The target is a copper-binding protein from an unclassified Leptospira, and the sequence shown may be a single domain of it. Its binding site covers a helix rich in glutamate and the loop that follows, offering charges, nonpolar surface and exposed backbone to a 92-residue minibinder.

Target sequence: MSIEYRVDGMTCGHCVKTVEESFLENGIKAKADKERNIVILDSELSEESLKSMKDNLQEAGYSLGSKINS

Starting binder: QSEMEWLKERVKDMTARRAMRIARKHERKYAGYIIPQGESPFPEGAKLSENTFFMVGFDEKTNEIIGGLVEIDEKKKTLTTLNSFRMPAKEN

In silico complex, binder last:
């Protein structure tokens, strides 16, 4: 089952790779969907991972939001 | 697509500098984890679990990126390599 999180700021053609590489910096497989403004993961982010990913993505100019699917 | 293909695609154009930065971050994250002796780095048909993560290493002597799929056991603080590959780093 996939888990989706909101990601704002994916406005360029290269944004998908940048977001996915930011998750790799934390050891996480991620598939970004620019048209839906989401990132798709294999499992829910822990509280610690969520904080790390918010900081990591903010450095690259993206805002990681809340889990979307419930 | 397989997780190894995803990781290979993410690292294939990385420079040594970028790969080394990621590798050092991963090394710090898992500092103190135990790597069980005798485990195969290439288990056939390995199942993925929610404790499975990617790890990036860098071999400064050969200028190679080492990509791996690892399983983390937080209770034992162990890190087991499920699969890995090496790839030359790109020049800056």
């Amino acid at each position: 089952m996939s888990i989706e999180y909101r990601v704002d700021g994916m406005t360029c053609g290269h944004c998908v790779k940048t977001v996915e590489e930011s998750f790799l910096e934390n050891g996480i497989k991620a598939k970004a969907d620019k048209e839906r403004n989401i990132v798709i993961l294999d499992s829910e982010l822990s509280e610690e991972s969520l904080k790390s990913m918010k900081d990591n993505l903010q450095e690259a100019g993206y805002s990681l939001g809340s889990k979307i699917n419930s | 697509q397989s997780e190894m293909e995803w990781l290979k695609e993410r690292v294939k154009d990385m420079t040594a500098r970028r790969a080394m930065r990621i590798a050092r971050k991963h090394e710090r994250k898992y500092a103190g984890y135990i790597i069980p002796q005798g485990e195969s780095p290439f288990p056939e048909g390995a199942k993925l679990s929610e404790n499975t993560f990617f790890m990036v290493g860098f071999d400064e002597k050969t200028n190679e990126i080492i990509g791996g799929l690892v399983e983390i056991d937080e209770k034992k603080k162990t890190l087991t390599t499920l699969n890995s590959f090496r790839m030359p780093a790109k020049e800056n």

All structures and outcomes here are computed rather than measured, with each effect drawn from a comparison of predicted interfaces. Each trial mutates the parent sequence, meaning the best design so far.

## Trial 1: R10E/H26Y

In the binder's first helix, Arg10 packs against target Glu20 and forms a salt bridge with it. In the second, His26 hydrogen-bonds to the backbone of target Leu24 and Glu25. The R10E/H26Y variant is predicted to perform far worse than the parent sequence. It has no reliable pose, so its contacts are unknown. Glutamate may be repelled by Glu20 and tyrosine may miss the backbone bonds, but the two effects cannot be separated.

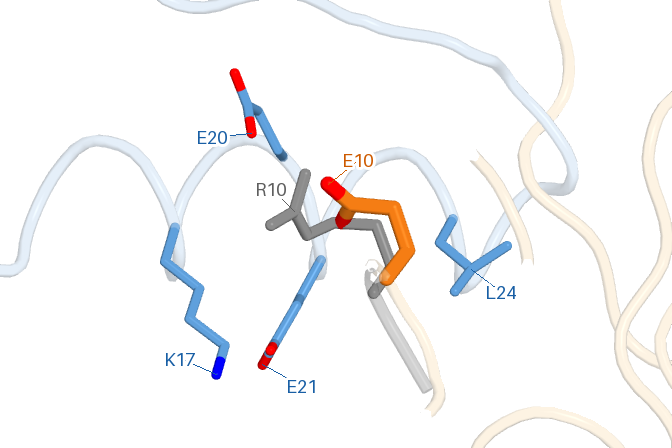
R10E laid onto the parent's pose near target Lys17, Glu20, Glu21 and Leu24, with the old side chain gray, the new one orange and target residues blue. Throughout, dashed lines are the polar contacts of just the one model drawn; the text counts only contacts that most of the models share.

## Trial 2: K29F

Binder Lys29, in the second helix, only grazes target Asn26. K29F sharply reduces predicted binding. The variant cannot be placed with confidence, and so faint an original contact does not explain the size of the loss. An aromatic ring may simply be ill suited to this polar edge.

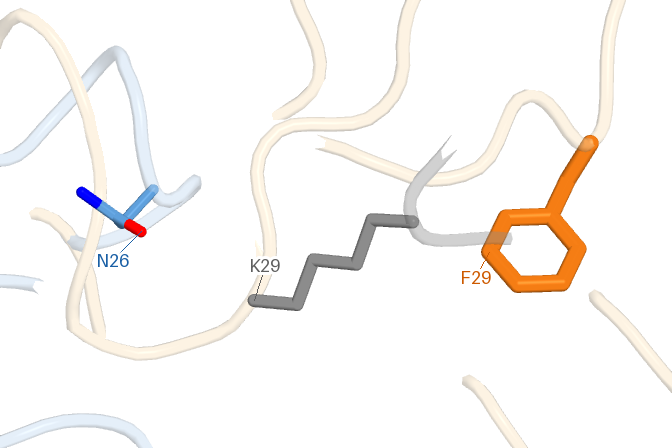
K29F laid onto the parent's pose beside target Asn26.

## Trial 3: L7F/V56A

Binder Leu7, in the first helix, and Val56, in the first strand, both pack against target Leu24. L7F/V56A likely makes a much looser binder in the prediction, and no dependable pose emerges. Enlarging one side chain while shrinking the other may spoil the nonpolar fit around Leu24, although either mutation alone could be responsible.

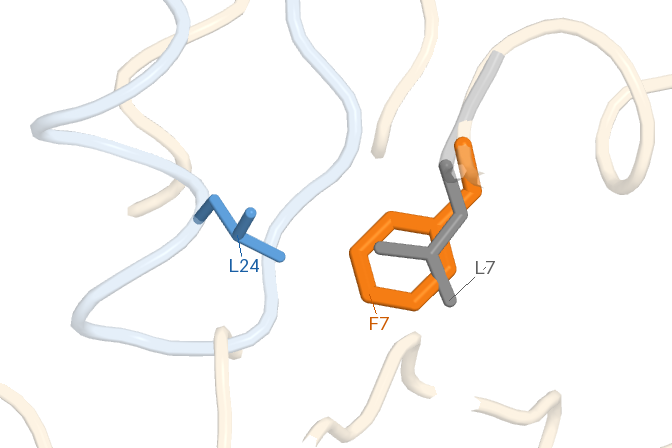
L7F laid onto the parent's pose beside target Leu24.

## Trial 4: D13Y

Binder Asp13 lies in a loop and just brushes target Lys17. With D13Y, predicted binding is down from the parent sequence. The variant's position on the target is uncertain. Removing the negative charge may cost a weak attraction to Lys17, or the bulky ring may disturb the loop.

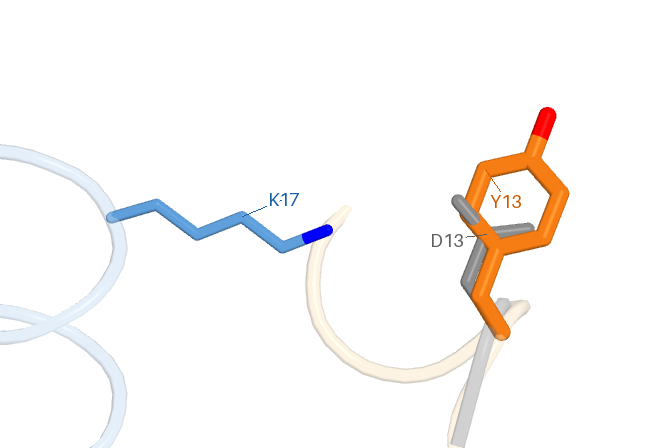
D13Y laid onto the parent's pose near target Lys17.

## Trial 5: H26Y/F53Y

This trial pairs a change at binder His26, which bonds to the target backbone, with one at Phe53, which rests on target Gly27 from the first strand. For the binder carrying H26Y/F53Y, predicted association is disfavored relative to the parent sequence. No trustworthy pose results. Glycine has no side chain and allows a close approach, so there may be little room for larger polar rings around it.

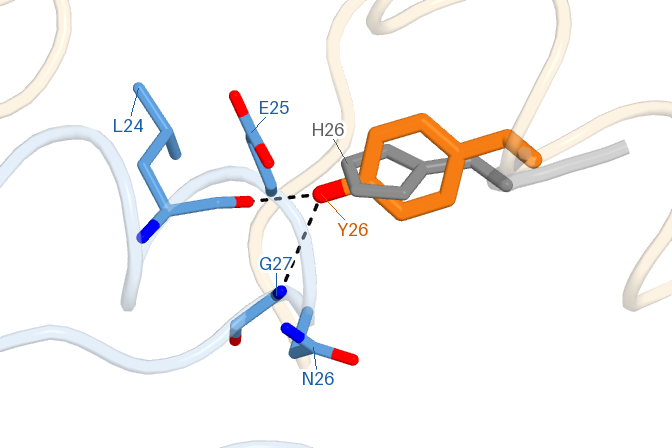
H26Y beside target Leu24, Glu25, Asn26 and Gly27.

## Trial 6: F53Y/V56E

In the binder's first strand, Phe53 covers target Gly27 and Val56 meets target Leu24. Under F53Y/V56E, predicted affinity falls steeply, and the binder has no well-defined placement. Pressing a carboxylate against leucine is generally costly because the charge gives up water without gaining a partner. That makes V56E a plausible cause, though F53Y may share in the loss.

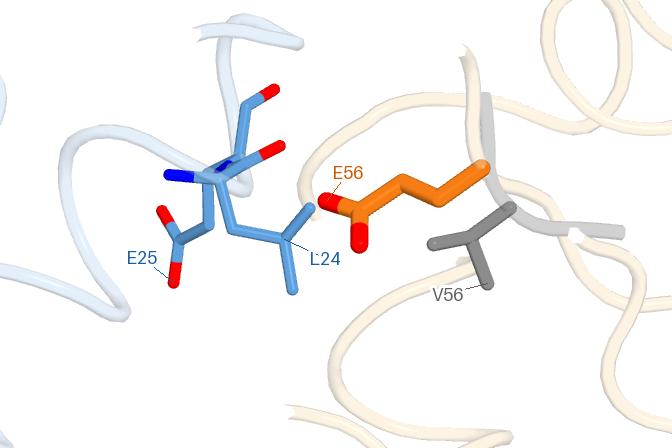
V56E laid onto the parent's pose near target Leu24 and Glu25.

## Trial 7: I22R

Binder Ile22, in the second helix, packs against target Glu25. The I22R variant is predicted to perform far worse than the parent sequence, and its pose is unresolved. Arginine might seem a natural partner for glutamate, but binder Arg18 and Arg21 already pair with Glu25. Another positive charge may crowd them while sacrificing the compact packing of isoleucine.

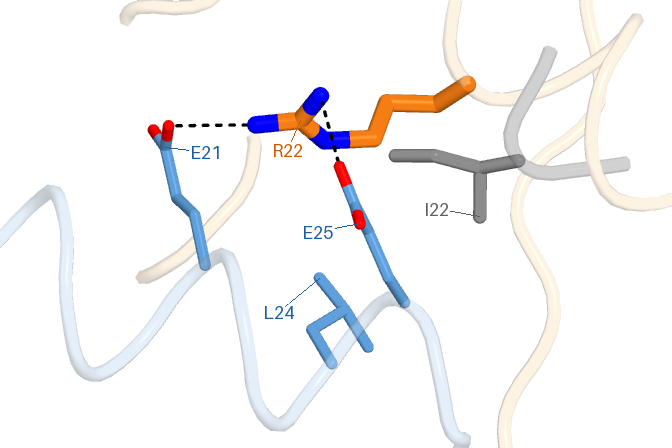
I22R beside target Glu21, Leu24 and Glu25.

## Trial 8: R21P

Binder Arg21 forms a salt bridge with target Glu25 from the second helix. R21P greatly reduces predicted binding and leaves no credible pose. Proline removes the charge and also lacks the backbone NH that a helix uses for hydrogen bonding. The loss may therefore reflect a distorted helix as much as a missing salt bridge.

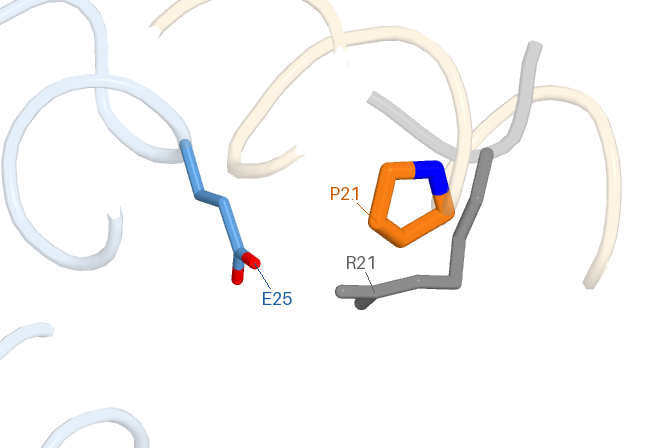
R21P laid onto the parent's pose near target Glu25.

## Trial 9: E3R/H26T

Binder Glu3, early in the first helix, sits near the like charge of target Asp42, while His26 bonds to the backbone of target Leu24 and Glu25. E3R/H26T likely gives a looser binder than the parent sequence, according to the prediction. Its contacts cannot be read reliably. Arginine should remove the repulsion from Asp42, but any such benefit fails to show when threonine replaces His26.

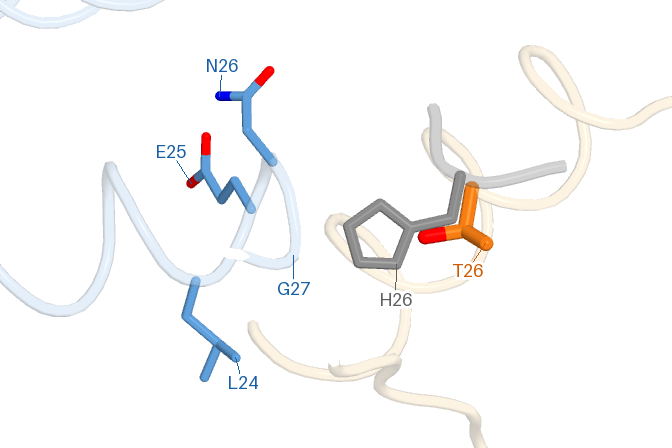
H26T beside target Leu24, Glu25, Asn26 and Gly27.

## Trial 10: W6Y/K25W

From the first helix, binder Trp6 packs against target Leu24, Lys29 and Ala30 and hydrogen-bonds to the Ala30 backbone. Binder Lys25, in the second helix, lies against target Glu25. With W6Y/K25W, predicted binding is far below that of the parent sequence, and the pose is uncertain. Tyrosine probably cannot reproduce both the broad face and the NH bond of tryptophan, while K25W removes a positive charge beside an acid. Either could matter.

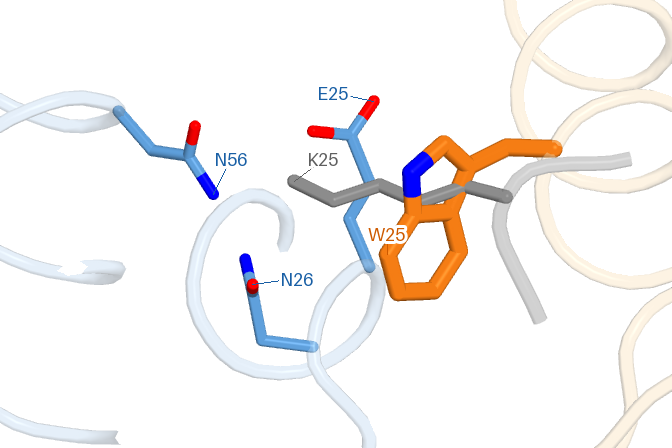
K25W near target Glu25, Asn26 and Asn56.

## Trial 11: H26T

Here binder His26, the partner of the backbone at target Leu24 and Glu25, changes alone. For the H26T binder, predicted association is less favorable than for the parent sequence, again without a dependable pose. Threonine can form hydrogen bonds but is probably too short to make these. This mutation is enough to account for the kind of loss seen in trial 9, so that trial says little about E3R.

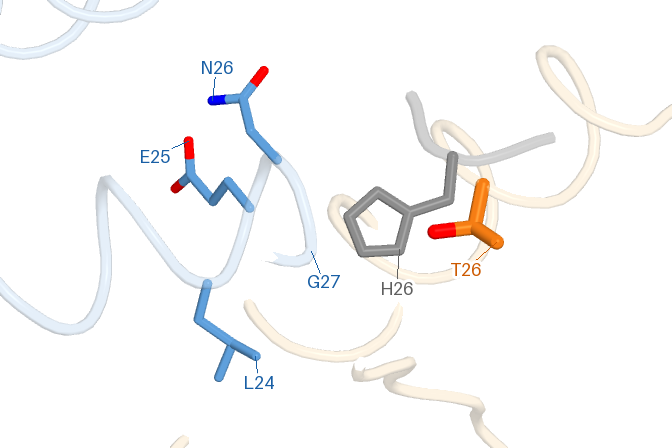
H26T with target Leu24, Glu25, Asn26 and Gly27.

## Trial 12: R10K/R21K

Binder Arg10 and Arg21 form salt bridges with target Glu20 and Glu25, respectively. Under R10K/R21K, computed affinity drops a long way, and no convincing placement is found. Both positive charges survive, so charge alone does not preserve the interface. The reach or shape of the side chain presumably matters at one or both positions.

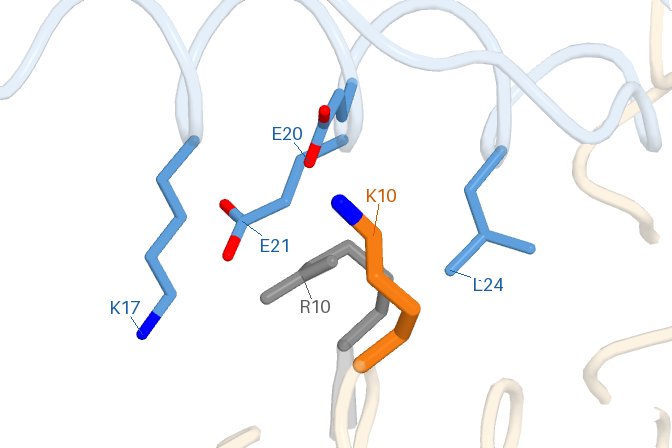
R10K laid onto the parent's pose near target Lys17, Glu20, Glu21 and Leu24.

## Trial 13: R10H/R18K

Binder Arg10 pairs with target Glu20, and Arg18, in the second helix, bridges target Glu21 and Glu25. The R10H/R18K variant is predicted to perform much worse than the parent sequence, with no reliable pose. Histidine may fit poorly where a long, flexible chain lay, and lysine may span neighboring carboxylates less well than arginine does. Neither effect is isolated.

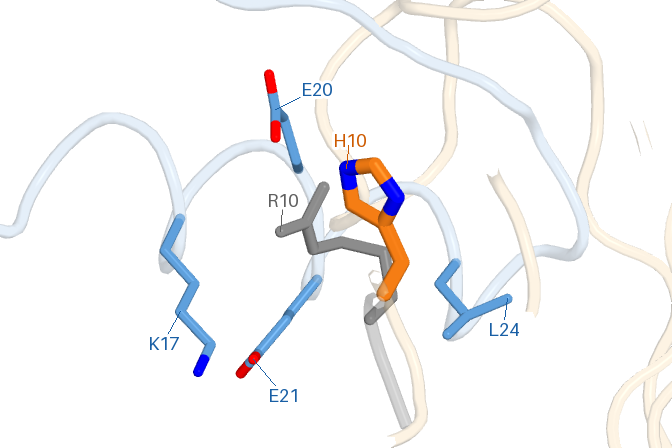
R10H laid onto the parent's pose near target Lys17, Glu20, Glu21 and Leu24.

## Trial 14: I22K

This trial returns to binder Ile22, which rests on target Glu25. I22K reduces predicted binding, and the variant cannot be positioned with confidence. The loss is smaller than with arginine but runs the same way. Together, the two results suggest that this position favors a compact nonpolar side chain over a long, positive one.

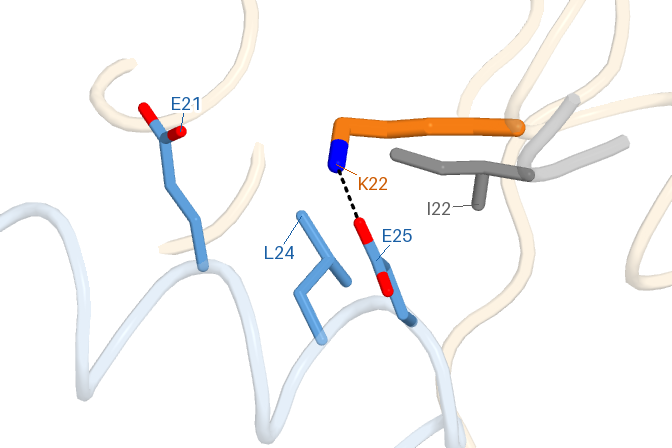
I22K beside target Glu21, Leu24 and Glu25.

## Trial 15: R10M/F54R

Binder Arg10 packs and pairs with target Glu20. Phe54, in the first strand, packs against target Gly27 and Lys29 and makes a backbone-to-backbone hydrogen bond with Gly27. R10M/F54R likely makes a much tighter binder in the prediction, and it becomes the parent sequence.

Met10 gives up the salt bridge but packs across target Glu20, Glu21 and Leu24. Arg54 keeps the backbone bond and packs on target Lys29, despite their like charges. Binder His26 also gains packing on Leu24, and Glu3 is no longer close to target Asp42. The wider nonpolar contact of methionine is a plausible source of the gain, and would fit the poor showing of polar replacements at position 10. None of these was tested alone, however, and Arg54 may contribute.

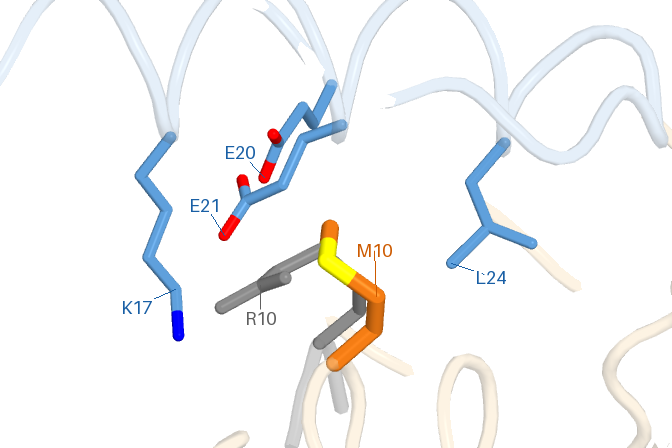
R10M beside target Lys17, Glu20, Glu21 and Leu24.

## Trial 16: H26F

Binder His26 now packs against target Leu24 and Glu25 as well as bonding to their backbone. With H26F, predicted binding is down sharply from the parent sequence. Phe26, which has no polar ring atoms, loses those bonds and only skims target Glu25 and Gly27. Binder Trp6 loses its hold on target Ala30, Arg18 parts from target Glu25, and Glu3 again nears target Asp42. A new salt bridge from binder Lys25 to target Glu59 does not compensate. These scattered changes suggest that histidine helps set the position of the whole binder.

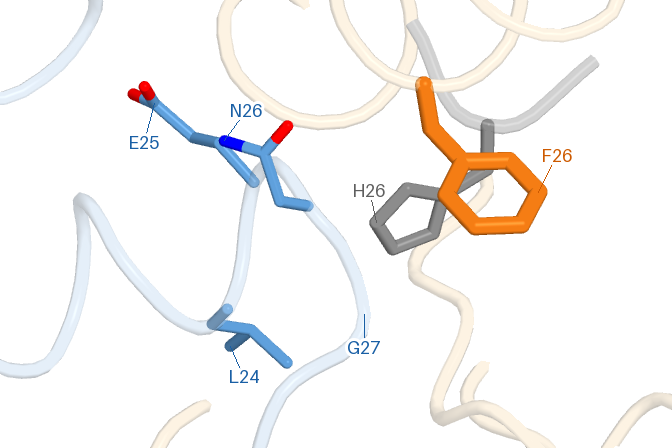
H26F beside target Leu24, Glu25, Asn26 and Gly27.

## Trial 17: E50D/R54V

Binder Glu50, in a loop, lightly touches target Ser43, while Arg54 bonds to the backbone of target Gly27 and lies against target Lys29. For the binder carrying E50D/R54V, predicted association is favored over the parent sequence, and both mutations are carried forward.

Asp50 still only brushes Ser43. Val54 keeps the backbone bond and packs on target Gly27 and Ile28. Binder Gln1 gains a backbone hydrogen bond to target Lys29, and Glu3 packs on that lysine, though close to target Asp42. Binder His26 loses its packing on target Leu24, and the bridge from Arg18 to target Glu25 is absent. Valine suits a strand and removes a repulsion, which may explain the gain, but a role for Asp50 cannot be excluded.

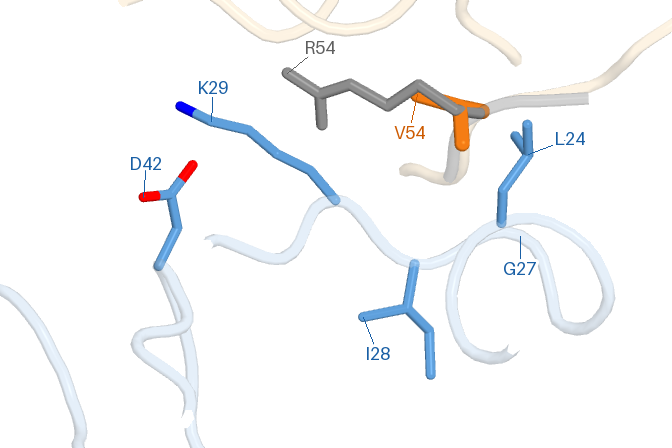
R54V near target Leu24, Gly27, Ile28, Lys29 and Asp42.

## Trial 18: E3Y

Binder Glu3 packs against target Lys29 and lies close to the like charge of target Asp42. Under E3Y, predicted affinity moves upward, and the variant becomes the parent sequence. Tyr3 packs against both residues and hydrogen-bonds to Asp42. Binder Lys29 also gains a bond to the backbone of target Asn26, while Leu7 loses its packing on target Leu24. The likely benefit is that a neutral hydrogen-bond donor replaces a repelled charge while still covering the target's lysine.

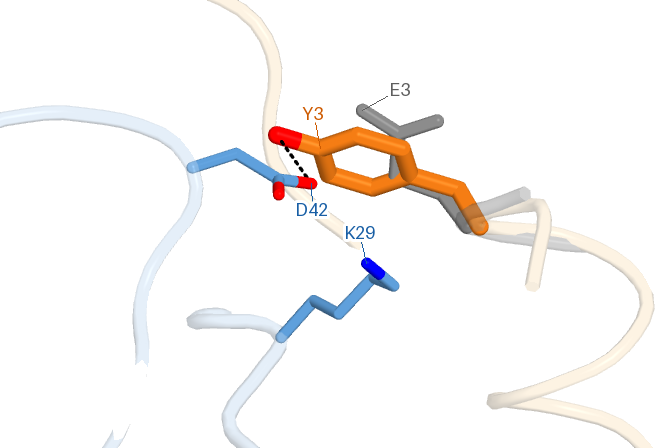
E3Y beside target Lys29 and Asp42.

## Trial 19: T81V

Binder Thr81, in the third strand, makes no consistent contact with the target. The T81V variant is predicted to perform about on par with the parent sequence, which is retained. Val81 makes no lasting contact either, as might be expected of a similarly shaped side chain away from the interface.

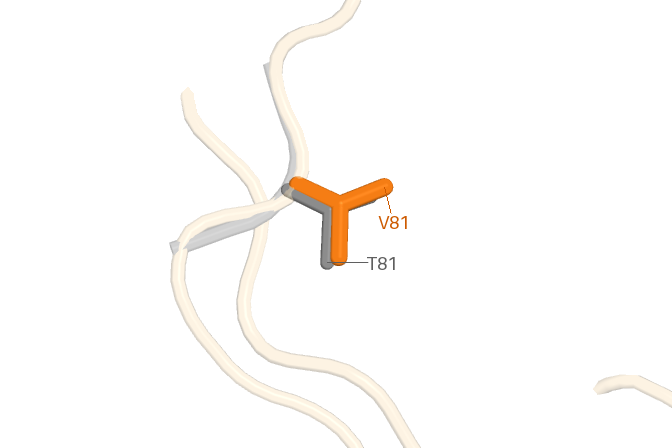
T81V, with no target residue close enough to be drawn.

## What the target favors

The best design is that of trial 18, carrying E3Y/R10M/E50D/F54V relative to the start. It is predicted to bind far better than the starting binder, and its modelled interface is confident.

Final binder: QSYMEWLKEMVKDMTARRAMRIARKHERKYAGYIIPQGESPFPEGAKLSDNTFVMVGFDEKTNEIIGGLVEIDEKKKTLTTLNSFRMPAKEN

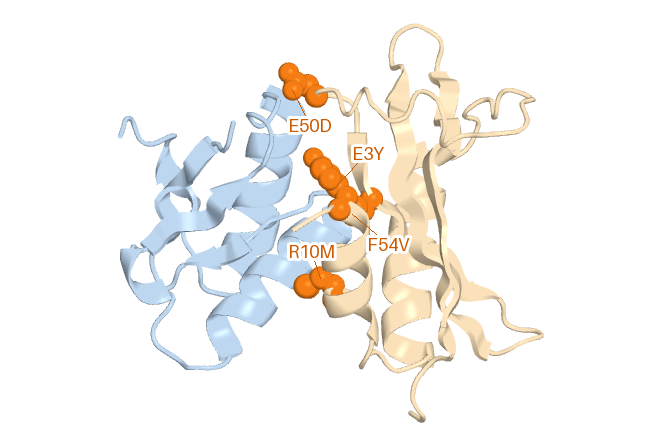
The final complex, with the target pale blue, the binder pale orange and side chains that differ from the start shown as orange spheres.

The predictions favor nonpolar cover for target Leu24, supplied by binder Trp6, Met10 and Val56, together with hydrogen bonds to the exposed target backbone. Binder Trp6 bonds to target Ala30, and His26 to target Leu24 and Glu25. Binder position 54 bonds to target Gly27 through its own backbone with every side chain tried, and valine there packs on Gly27 alongside Phe53.

Around this center, the favored design places binder Arg18 against target Glu21 and Glu25, with Lys25 pairing with Glu25 and nonpolar Ile22 packing on it. At the edges, binder Tyr3 offers a neutral donor to target Asp42, Asp50 bonds to target Ser43, and Lys29 reaches the backbone of target Asn26.

The predictions argue against replacing binder His26, adding positive charge at position 22, putting proline at 21, or introducing the aromatic rings tried at 13 and 29. Less certainly, since the evidence comes from paired mutations, they disfavor polar substitutes at 10, a smaller or charged residue at 56, and changes to Trp6, Arg18 or Phe53. Even on this acidic surface, they favor close packing and well-placed hydrogen bonds over simply adding opposite charge.